# Tuning a minibinder against a Moritella ankyrin domain protein

The surface this binder covered was part helix and part loop. The helices offered a greasy patch of leucine, isoleucine and tryptophan, while the loops carried a phenylalanine, an arginine and several polar side chains. It belonged to an ankyrin domain protein from an unclassified Moritella, and the sequence may represent just one domain. All structures and outcomes here were computed, and no affinity was measured.

Target sequence: MNIEHLISYSDNNGNGSTDANLFNDASKFYLEHFRTTENDIQQLQQNSGIEFILNGSNDYKYQTAEIFLENGLDINGVNHFSNRNINALHSAVLLKNKDNVLFLLKHGIDINAKTKNGFTALDWARKIYDKTPTKELNAIIQILEIESNT

Starting binder, 86 residues: MTLKEKFIKAIDKALDSGNVDEISEEDLPSEIASKLKKAIKSVKNPKALKKRFKFFKEIEELDSKDDDDEEEFVDAFMNVIDNLNK

Backbone model:
């Protein structure tokens, strides 16, 4: 089973079905105990890296992400579906996901990482905000500005 | 309009209509238009391509410079296609 499919199954909260909940629980147990090998880490890093986990929809995604980080997933890995050297922090800004920004900063993502053309995630947040101001982006900008000064 | 802007517009039009023949060779060099049509036809999941292309456009706009290499942009899109067909 592909590691990305397994992560997707573990991210499923179910919809009240007993069978769906049991499948989700079995997938989480399997991930926690059997599928964080070096090969599984490399498979994920060759694609989207940690952002694939963080773009999941359930409350367990941060625990899943921590397990992969503890087992050697590089938080600073770039997204290989783009040739622009973006990392998960750039993606979280693009998706306006404040909670993912906070998780990544807590776990030591390189706030100064630059895209191919030299843009940090804060640079992107400001560019998006200038075009389309939102409360989410304003909060993200404030977080990134504080962290850049510390 | 730059080649990058023409390329993006042509892909959007084709994905929205579901018809790759809307990619006009008069808007793009004929080799690029043919390559683009072939690439889009090769994708098994057109909805997945449309989702990926939305983020691809946003990334390319956010990471742009005055001297962007337009050939590199075309190659980057082909990489999106290749990753979808893994």

The starting binder laid its fourth helix across target Leu94, Ile86, Trp124 and Ile128. The following loop met target Arg84, Thr115 and Asn117, and the fifth helix reached target Phe81. Each mutant was built on the running best and compared with it, and mutations always refer to the binder.

## 1. E61K and A76V

Binder Glu61 only grazed target Lys127 and Lys131, and Ala76 brushed target Asn83. The mutant was an essentially unchanged predicted binder, so the starting design stayed. Val76 sat more snugly against target Asn83, Lys61 remained peripheral, and binder Asn79 lost its hydrogen bond to the backbone of target His80. These small changes may have offset one another.

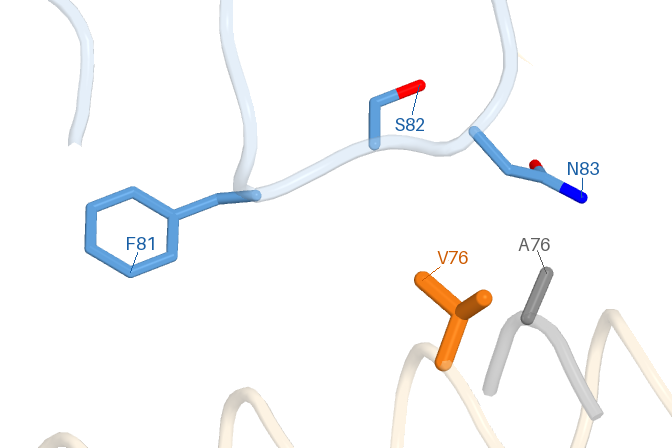
A76V near target Phe81, Ser82 and Asn83, with the old side chain gray, the new one orange and target residues blue. These views use one predicted model apiece and draw its polar contacts as dashes; the text counts only contacts that most of the models share.

## 2. I59Y and L62D

Binder Ile59 rested against target Arg84, Ile86 and Trp124. Leu62 lay on target Trp124 and Ile128, its backbone hydrogen-bonded to target Lys127. The result, a far poorer predicted binder, was discarded. It could not be placed reliably on the target. Tyrosine may have crowded the site, or aspartate may have been too costly to bury against greasy side chains.

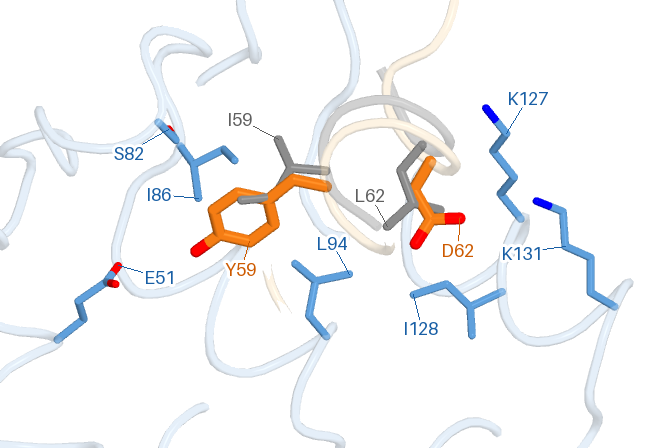
I59Y and L62D with target residues including Ile86, Leu94 and Ile128.

## 3. L62Y and D63F

Next to the hydrophobic contact of Leu62, binder Asp63 formed a salt bridge with target Arg84 and hydrogen bonds with target Thr115 and Asn117. Replacing both gave a far poorer predicted binder, which was dropped. No trustworthy complex emerged. Phenylalanine cannot supply a carboxylate's charge or hydrogen bonds, and neighboring rings may also have been too bulky.

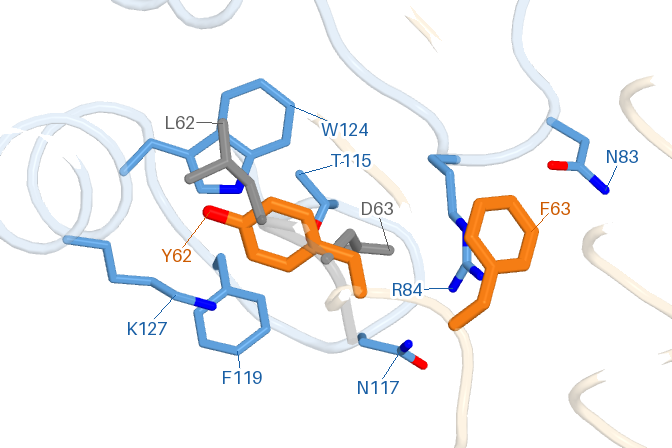
L62Y and D63F overlaid on the earlier pose, near target Arg84, Thr115 and Trp124.

## 4. E61G, L62S and D63V

These mutations replaced the binder's peripheral Glu61, the Leu62 on target Trp124 and Ile128, and the Asp63 paired with target Arg84. This was a much poorer predicted binder and was set aside. Its position on the target was uncertain. The side chains were smaller this time, so lost hydrophobic and polar contacts seemed likelier than crowding. Glycine may also have loosened the helix.

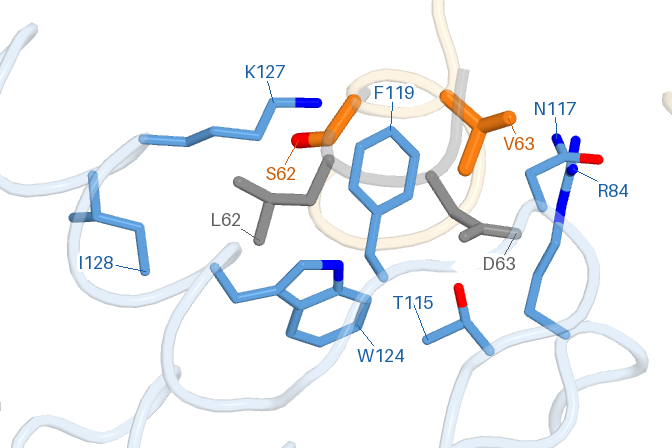
L62S and D63V overlaid on the earlier pose, near target Arg84, Trp124 and Ile128.

## 5. I59L, L62Q and K65Y

Binder Ile59 and Leu62 both touched target Trp124, while Lys65 leaned on target Asn117. The mutant came out a poorer predicted binder and was not kept. It had no dependable docked arrangement. A polar glutamine on the greasy patch was a plausible cause, though its effect could not be separated from the others.

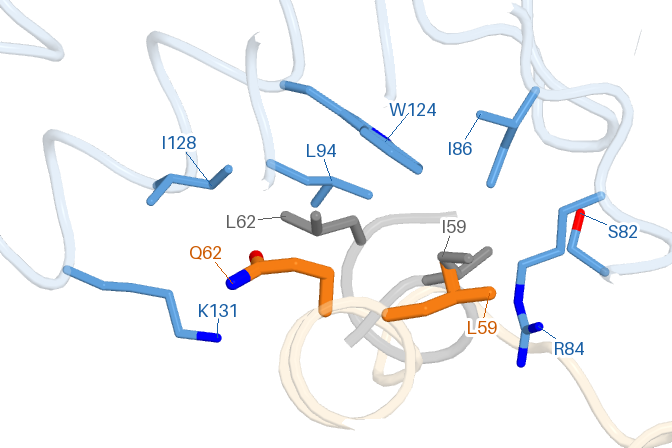
I59L and L62Q near target Ile86, Trp124 and Ile128.

## 6. D68H and N83Y

Binder Asp68 hydrogen-bonded to target Asn117, and binder Asn83 rested on target Phe81. Together the mutations made a far poorer predicted binder, leaving the starting design in place. The binding mode was unresolved, so no contacts explained the drop. Removing an acid near target Arg84 may have contributed.

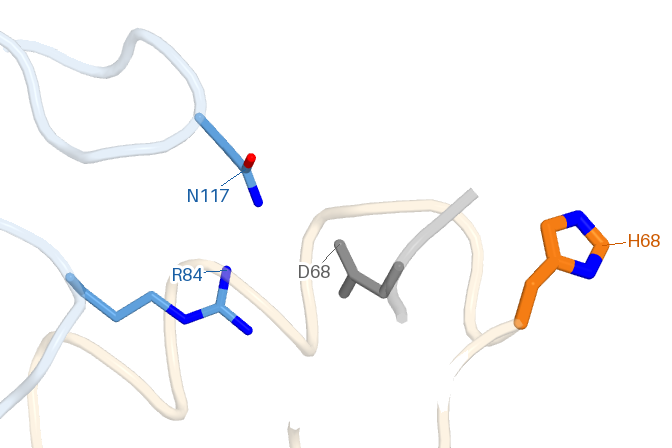
D68H overlaid on the earlier pose, beside target Arg84 and Asn117.

## 7. T2S, I59E and E72D

Binder Thr2 made no lasting contact, Ile59 touched target Arg84, Ile86 and Trp124, and Glu72 formed a salt bridge with target Lys116. The mutant was neither a better nor a poorer predicted binder, and was not adopted. Asp72 kept the salt bridge, and Ser2 stayed out of the interface. Glu59 still lay against target Ile86 and Trp124, suggesting that its methylenes could partly stand in for isoleucine.

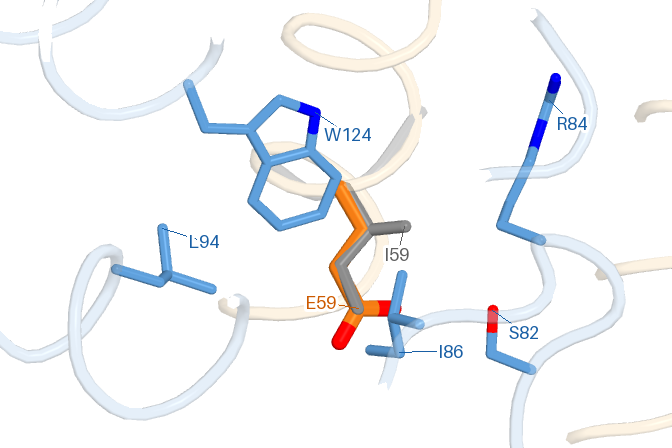
I59E among target Arg84, Ile86 and Trp124.

## 8. L62V, D68E and A76S

Binder Leu62 covered target Trp124 and Ile128, Asp68 hydrogen-bonded to target Asn117, and Ala76 skimmed target Asn83. This combination was a better predicted binder and became the running best.

Val62 preserved leucine's contacts, and Ser76 settled against target Asn83. Glu68 kept its hydrogen bond and added a salt bridge to target Arg84, probably thanks to its longer reach. Binder Asp63 also shifted toward target Phe119 and Trp124. The new salt bridge may have helped, but no mutation was tested alone.

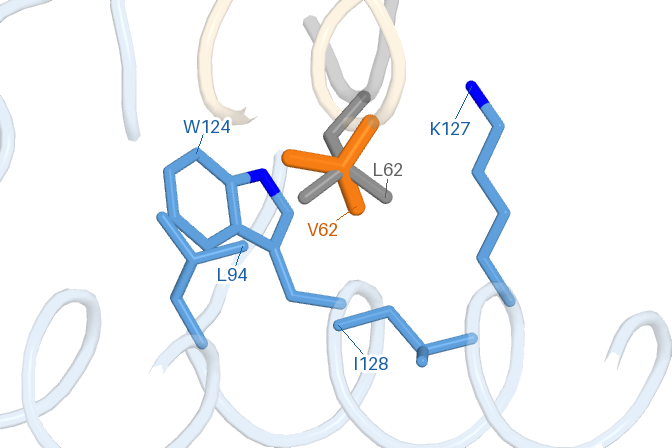
L62V beside target Leu94, Trp124, Lys127 and Ile128.

## 9. F55Y and V80Y

Binder Phe55 lay against target Ser91, Leu94 and Leu95, whereas Val80 hardly reached target Phe81. The tyrosines produced a better predicted binder, and both were carried forward.

Tyr55 stayed on the leucines and hydrogen-bonded to target Glu51 and Ser91. That seemed a natural fit for a greasy site with a polar rim, since tyrosine adds a hydroxyl while keeping the ring. Tyr80 made fuller contact with target Phe81. Either mutation, or both, could have supplied the gain.

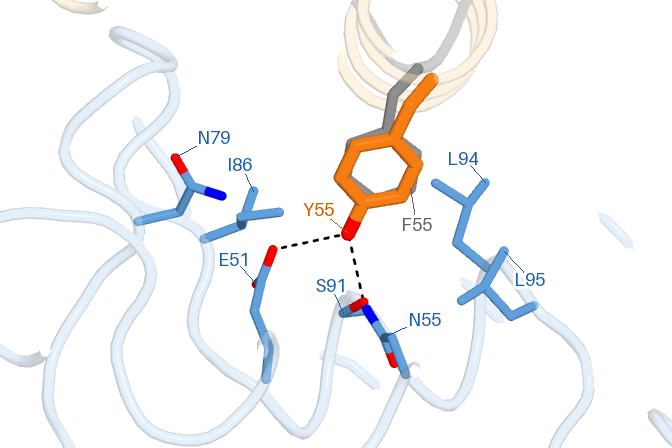
F55Y near target Glu51, Ser91, Leu94 and Leu95.

## 10. D63V and S76Y

Binder Asp63 now paired with target Arg84 and hydrogen-bonded to target Thr115 and Trp124. Ser76 touched target Asn83 only lightly. A far poorer predicted binder resulted, and the running best stood. The complex could not be modelled with confidence. Valine is close to aspartate in size but lacks its polar chemistry, a likely problem here, although the bulky Tyr76 could also have interfered.

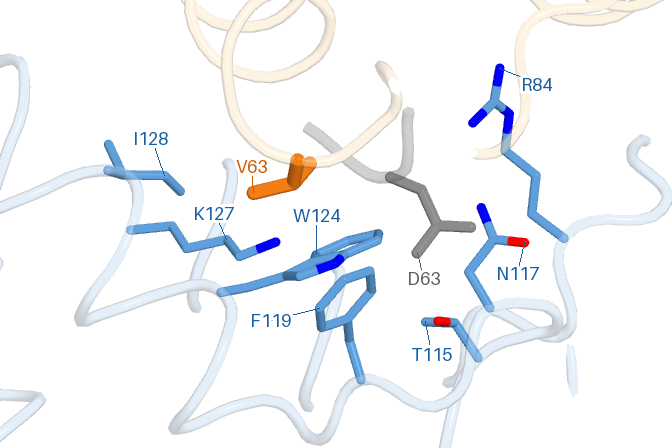
D63V near target Arg84, Thr115, Asn117 and Trp124.

## 11. R52Q, Y80F and L84V

All the replaced binder residues bordered target Phe81, Arg52 loosely and Tyr80 and Leu84 more closely. The mutant proved a poorer predicted binder and was rejected. Gln52 and Val84 both contacted that ring, but Phe80 only grazed it. The looser fit may have mattered, hinting that an aromatic ring alone was not enough at position 80.

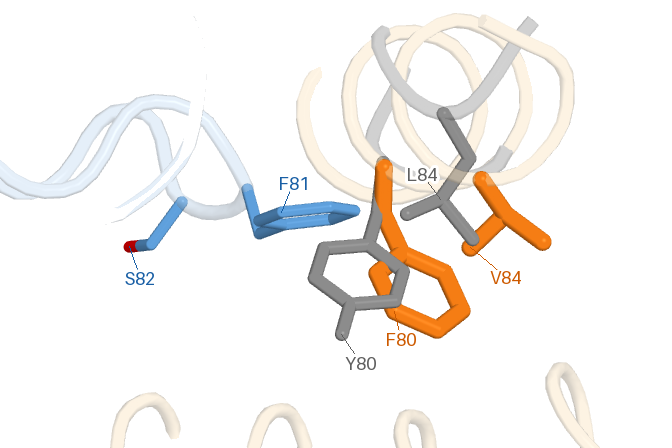
Y80F and L84V beside target Phe81 and Ser82.

## 12. E72L and Y80V

Binder Glu72 had no persistent partner at this stage, while Tyr80 rested on target Phe81. Changing them yielded a poorer predicted binder, which was not retained. Leu72 lay against target Arg84 and Lys116 but could not complement their charges. Val80 scarcely reached target Phe81, and binder Asn83 and Leu84 lost contacts with it too. Thinner coverage of that ring was a likely cost.

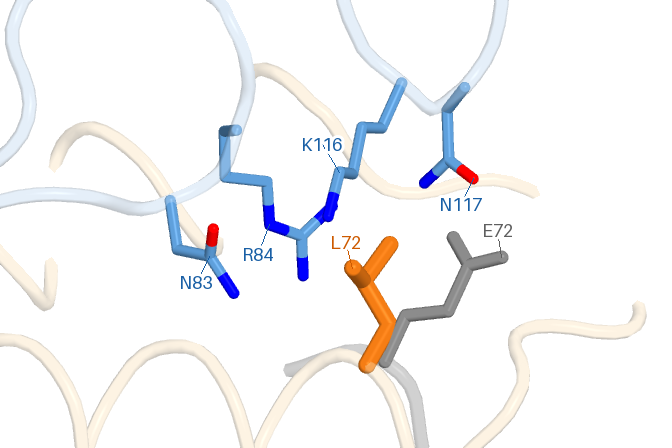
E72L near target Arg84 and Lys116, with the old binder overlaid on the new pose.

## 13. F56L and N83F

Binder Phe56 had no consistent target contact. Binder Asn83 touched target Phe81 and hydrogen-bonded to the backbone there and at target His80. This pair was a poorer predicted binder, so the running best held. Leu56 met target Ser82, and Phe83 spread over target Asn2, Glu4, Asn47 and Phe81. Binder Glu61 and Ser64 lost polar links to target Lys131 and Lys127, respectively, suggesting a costly shift in the binder's seating.

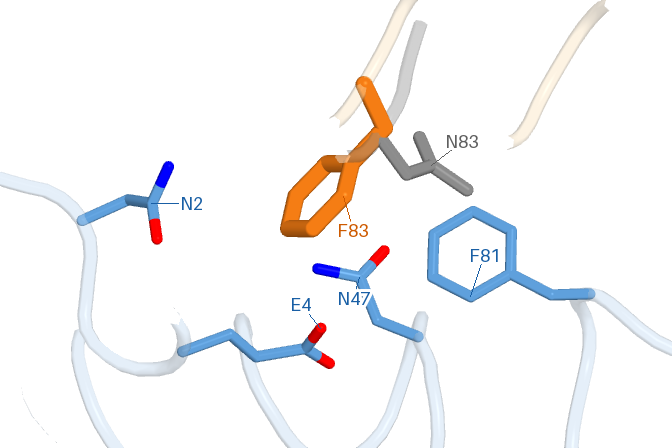
N83F near target Asn2, Glu4, Asn47 and Phe81, with the old binder overlaid on the new pose.

## 14. V62L and N83F

Binder Val62 touched target Leu94, Trp124 and Ile128, and binder Asn83 again started from its backbone hydrogen bonds to target His80 and Phe81. The mutant was a better predicted binder and took over as the running best.

The restored Leu62 kept valine's partners. Phe83 nestled against target Asn47, His80 and Phe81, while binder Arg52 and Tyr55 also closed in on Phe81, plausibly burying it more fully. Because N83F also appeared in mutant 13, its value seemed to depend on its company: retaining Phe56, restoring Leu62, or both.

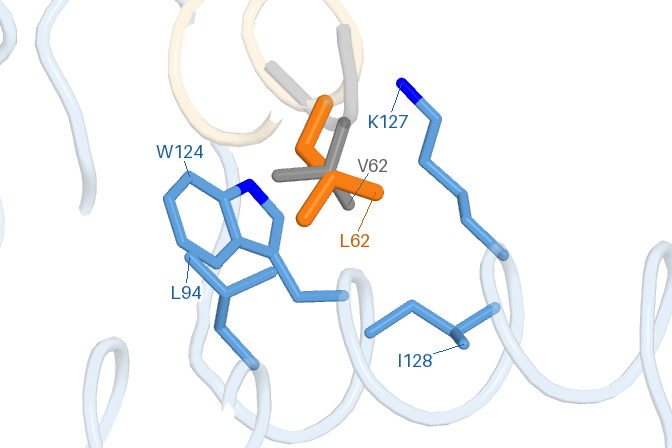
V62L beside target Leu94, Trp124, Lys127 and Ile128.

## 15. D12E, S42K and E58D

Binder Asp12 and Ser42 had no regular target partners, and Glu58 leaned on target Leu94. These swaps gave a poorer predicted binder and were abandoned. Asp58 still touched target Leu94, and the other positions remained uninvolved. However, binder Arg52, Tyr55 and Ile59 all lost contact with target Phe81. Aspartate favors helices less than glutamate does and may have disturbed the fourth helix, though the contacts did not establish a cause.

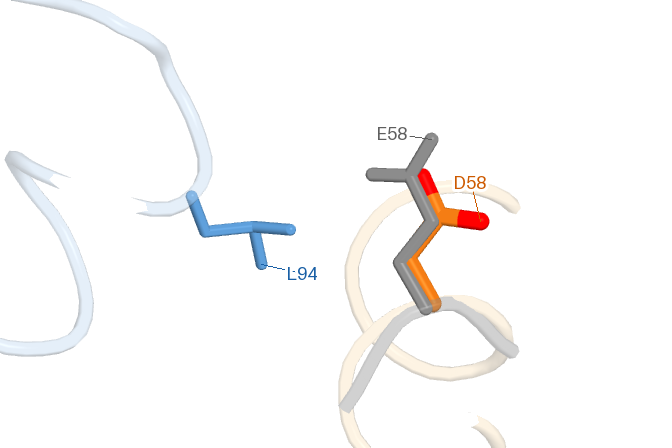
E58D against target Leu94.

## 16. E58I, I59L and D63S

Binder Glu58 touched target Leu94, and Ile59 spanned target Phe81, Ser82, Arg84, Ile86 and Trp124. Asp63 linked target Arg84, Thr115 and Asn117. What emerged was a much poorer predicted binder, and it went no further. No convincing bound arrangement was found. Serine can hydrogen-bond but cannot form a salt bridge, which may explain part of the loss. I59L, also present in mutant 5, remained a suspect too.

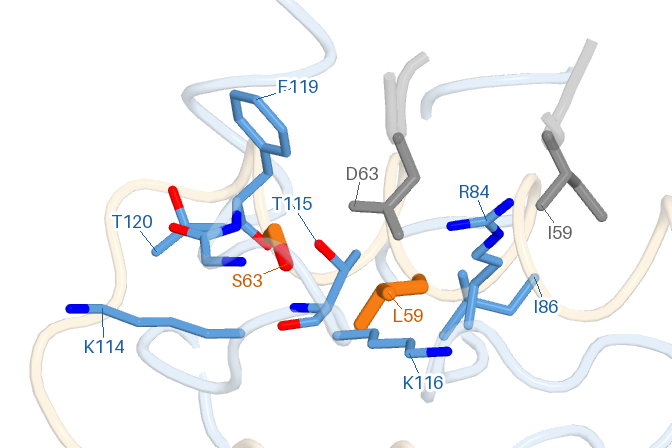
I59L and D63S overlaid on the earlier pose, near target Arg84, Ile86 and Thr115.

## 17. E72L and Y80V

The mutations of mutant 12 now met a different background, in which binder Glu72 formed a salt bridge with target Arg84. Tyr80 still lay on target Phe81. This time the mutant was a far poorer predicted binder, and it was again discarded. Leu72 touched only target Lys116, Val80 made slight contact with target Phe81, and binder Tyr55 and Ile59 left that ring. Having a salt bridge to lose may explain the steeper fall.

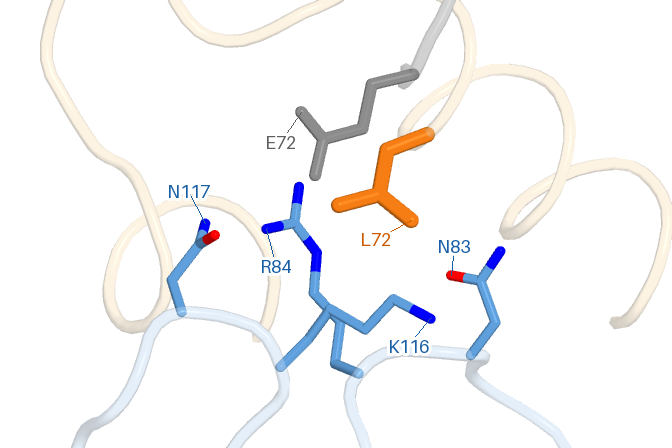
E72L near target Asn83, Arg84, Lys116 and Asn117.

## 18. E60D and Y80V

Binder Glu60 formed a salt bridge with target Arg84, and Tyr80 contacted target Phe81. Shortening both left a far poorer predicted binder, so the running best was unchanged. Asp60 kept the salt bridge and Val80 still touched target Phe81. Yet binder Tyr55 and Ile59 again lost that ring, and Ser76 lost its hydrogen bond to target Arg84. The resemblance to mutant 17 suggested that Tyr80 supported the surrounding contacts.

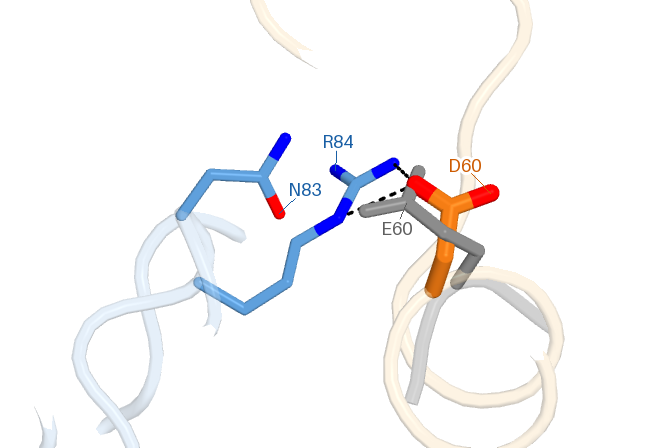
E60D beside target Asn83 and Arg84.

## The final design

Mutant 14 was the overall best, a far better predicted binder than the start, with a confidently modelled interface. It carried F55Y, D68E, A76S, V80Y and N83F, with position 62 back to leucine.

Final sequence: MTLKEKFIKAIDKALDSGNVDEISEEDLPSEIASKLKKAIKSVKNPKALKKRFKYFKEIEELDSKDDEDEEEFVDSFMNYIDFLNK

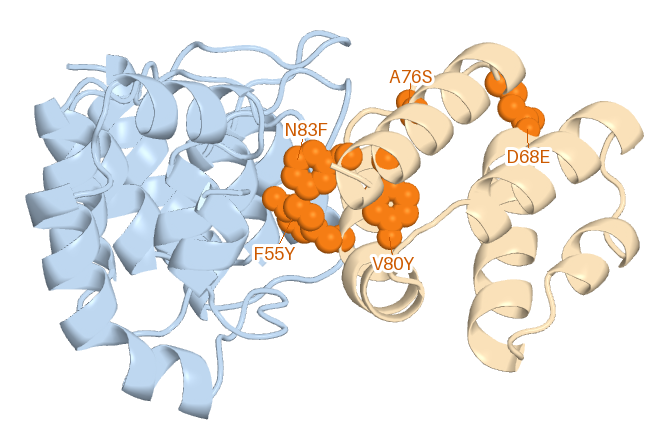
The final complex, with the target pale blue, the binder pale orange and side chains differing from the start as orange spheres.

## What this target wants

The predictions favored a modest aliphatic side chain, leucine or valine, at binder position 62, against target Trp124 and Ile128. Isoleucine suited position 59, although glutamate was tolerated in one combination. Tyrosine at 55 could cover target Leu94 and Leu95 while hydrogen-bonding to target Glu51 and Ser91.

Around target Arg84, they favored acids. Binder Asp63 also engaged target Thr115 and Asn117, and every mutant replacing it was a far poorer predicted binder. Glu60 and Glu72 added salt bridges to the arginine, whereas Glu68 made no steady contact in the final model. Around target Phe81, the preference was for an aromatic cluster of binder Tyr55, Phe56, Tyr80 and Phe83.

The changes to avoid were replacing Asp63, putting polar or aromatic residues at 62, and shrinking Tyr80. Since mutations always came in groups, these remain inferences, and the predictions favored them most when the hydrophobic, acidic and aromatic contacts were kept together.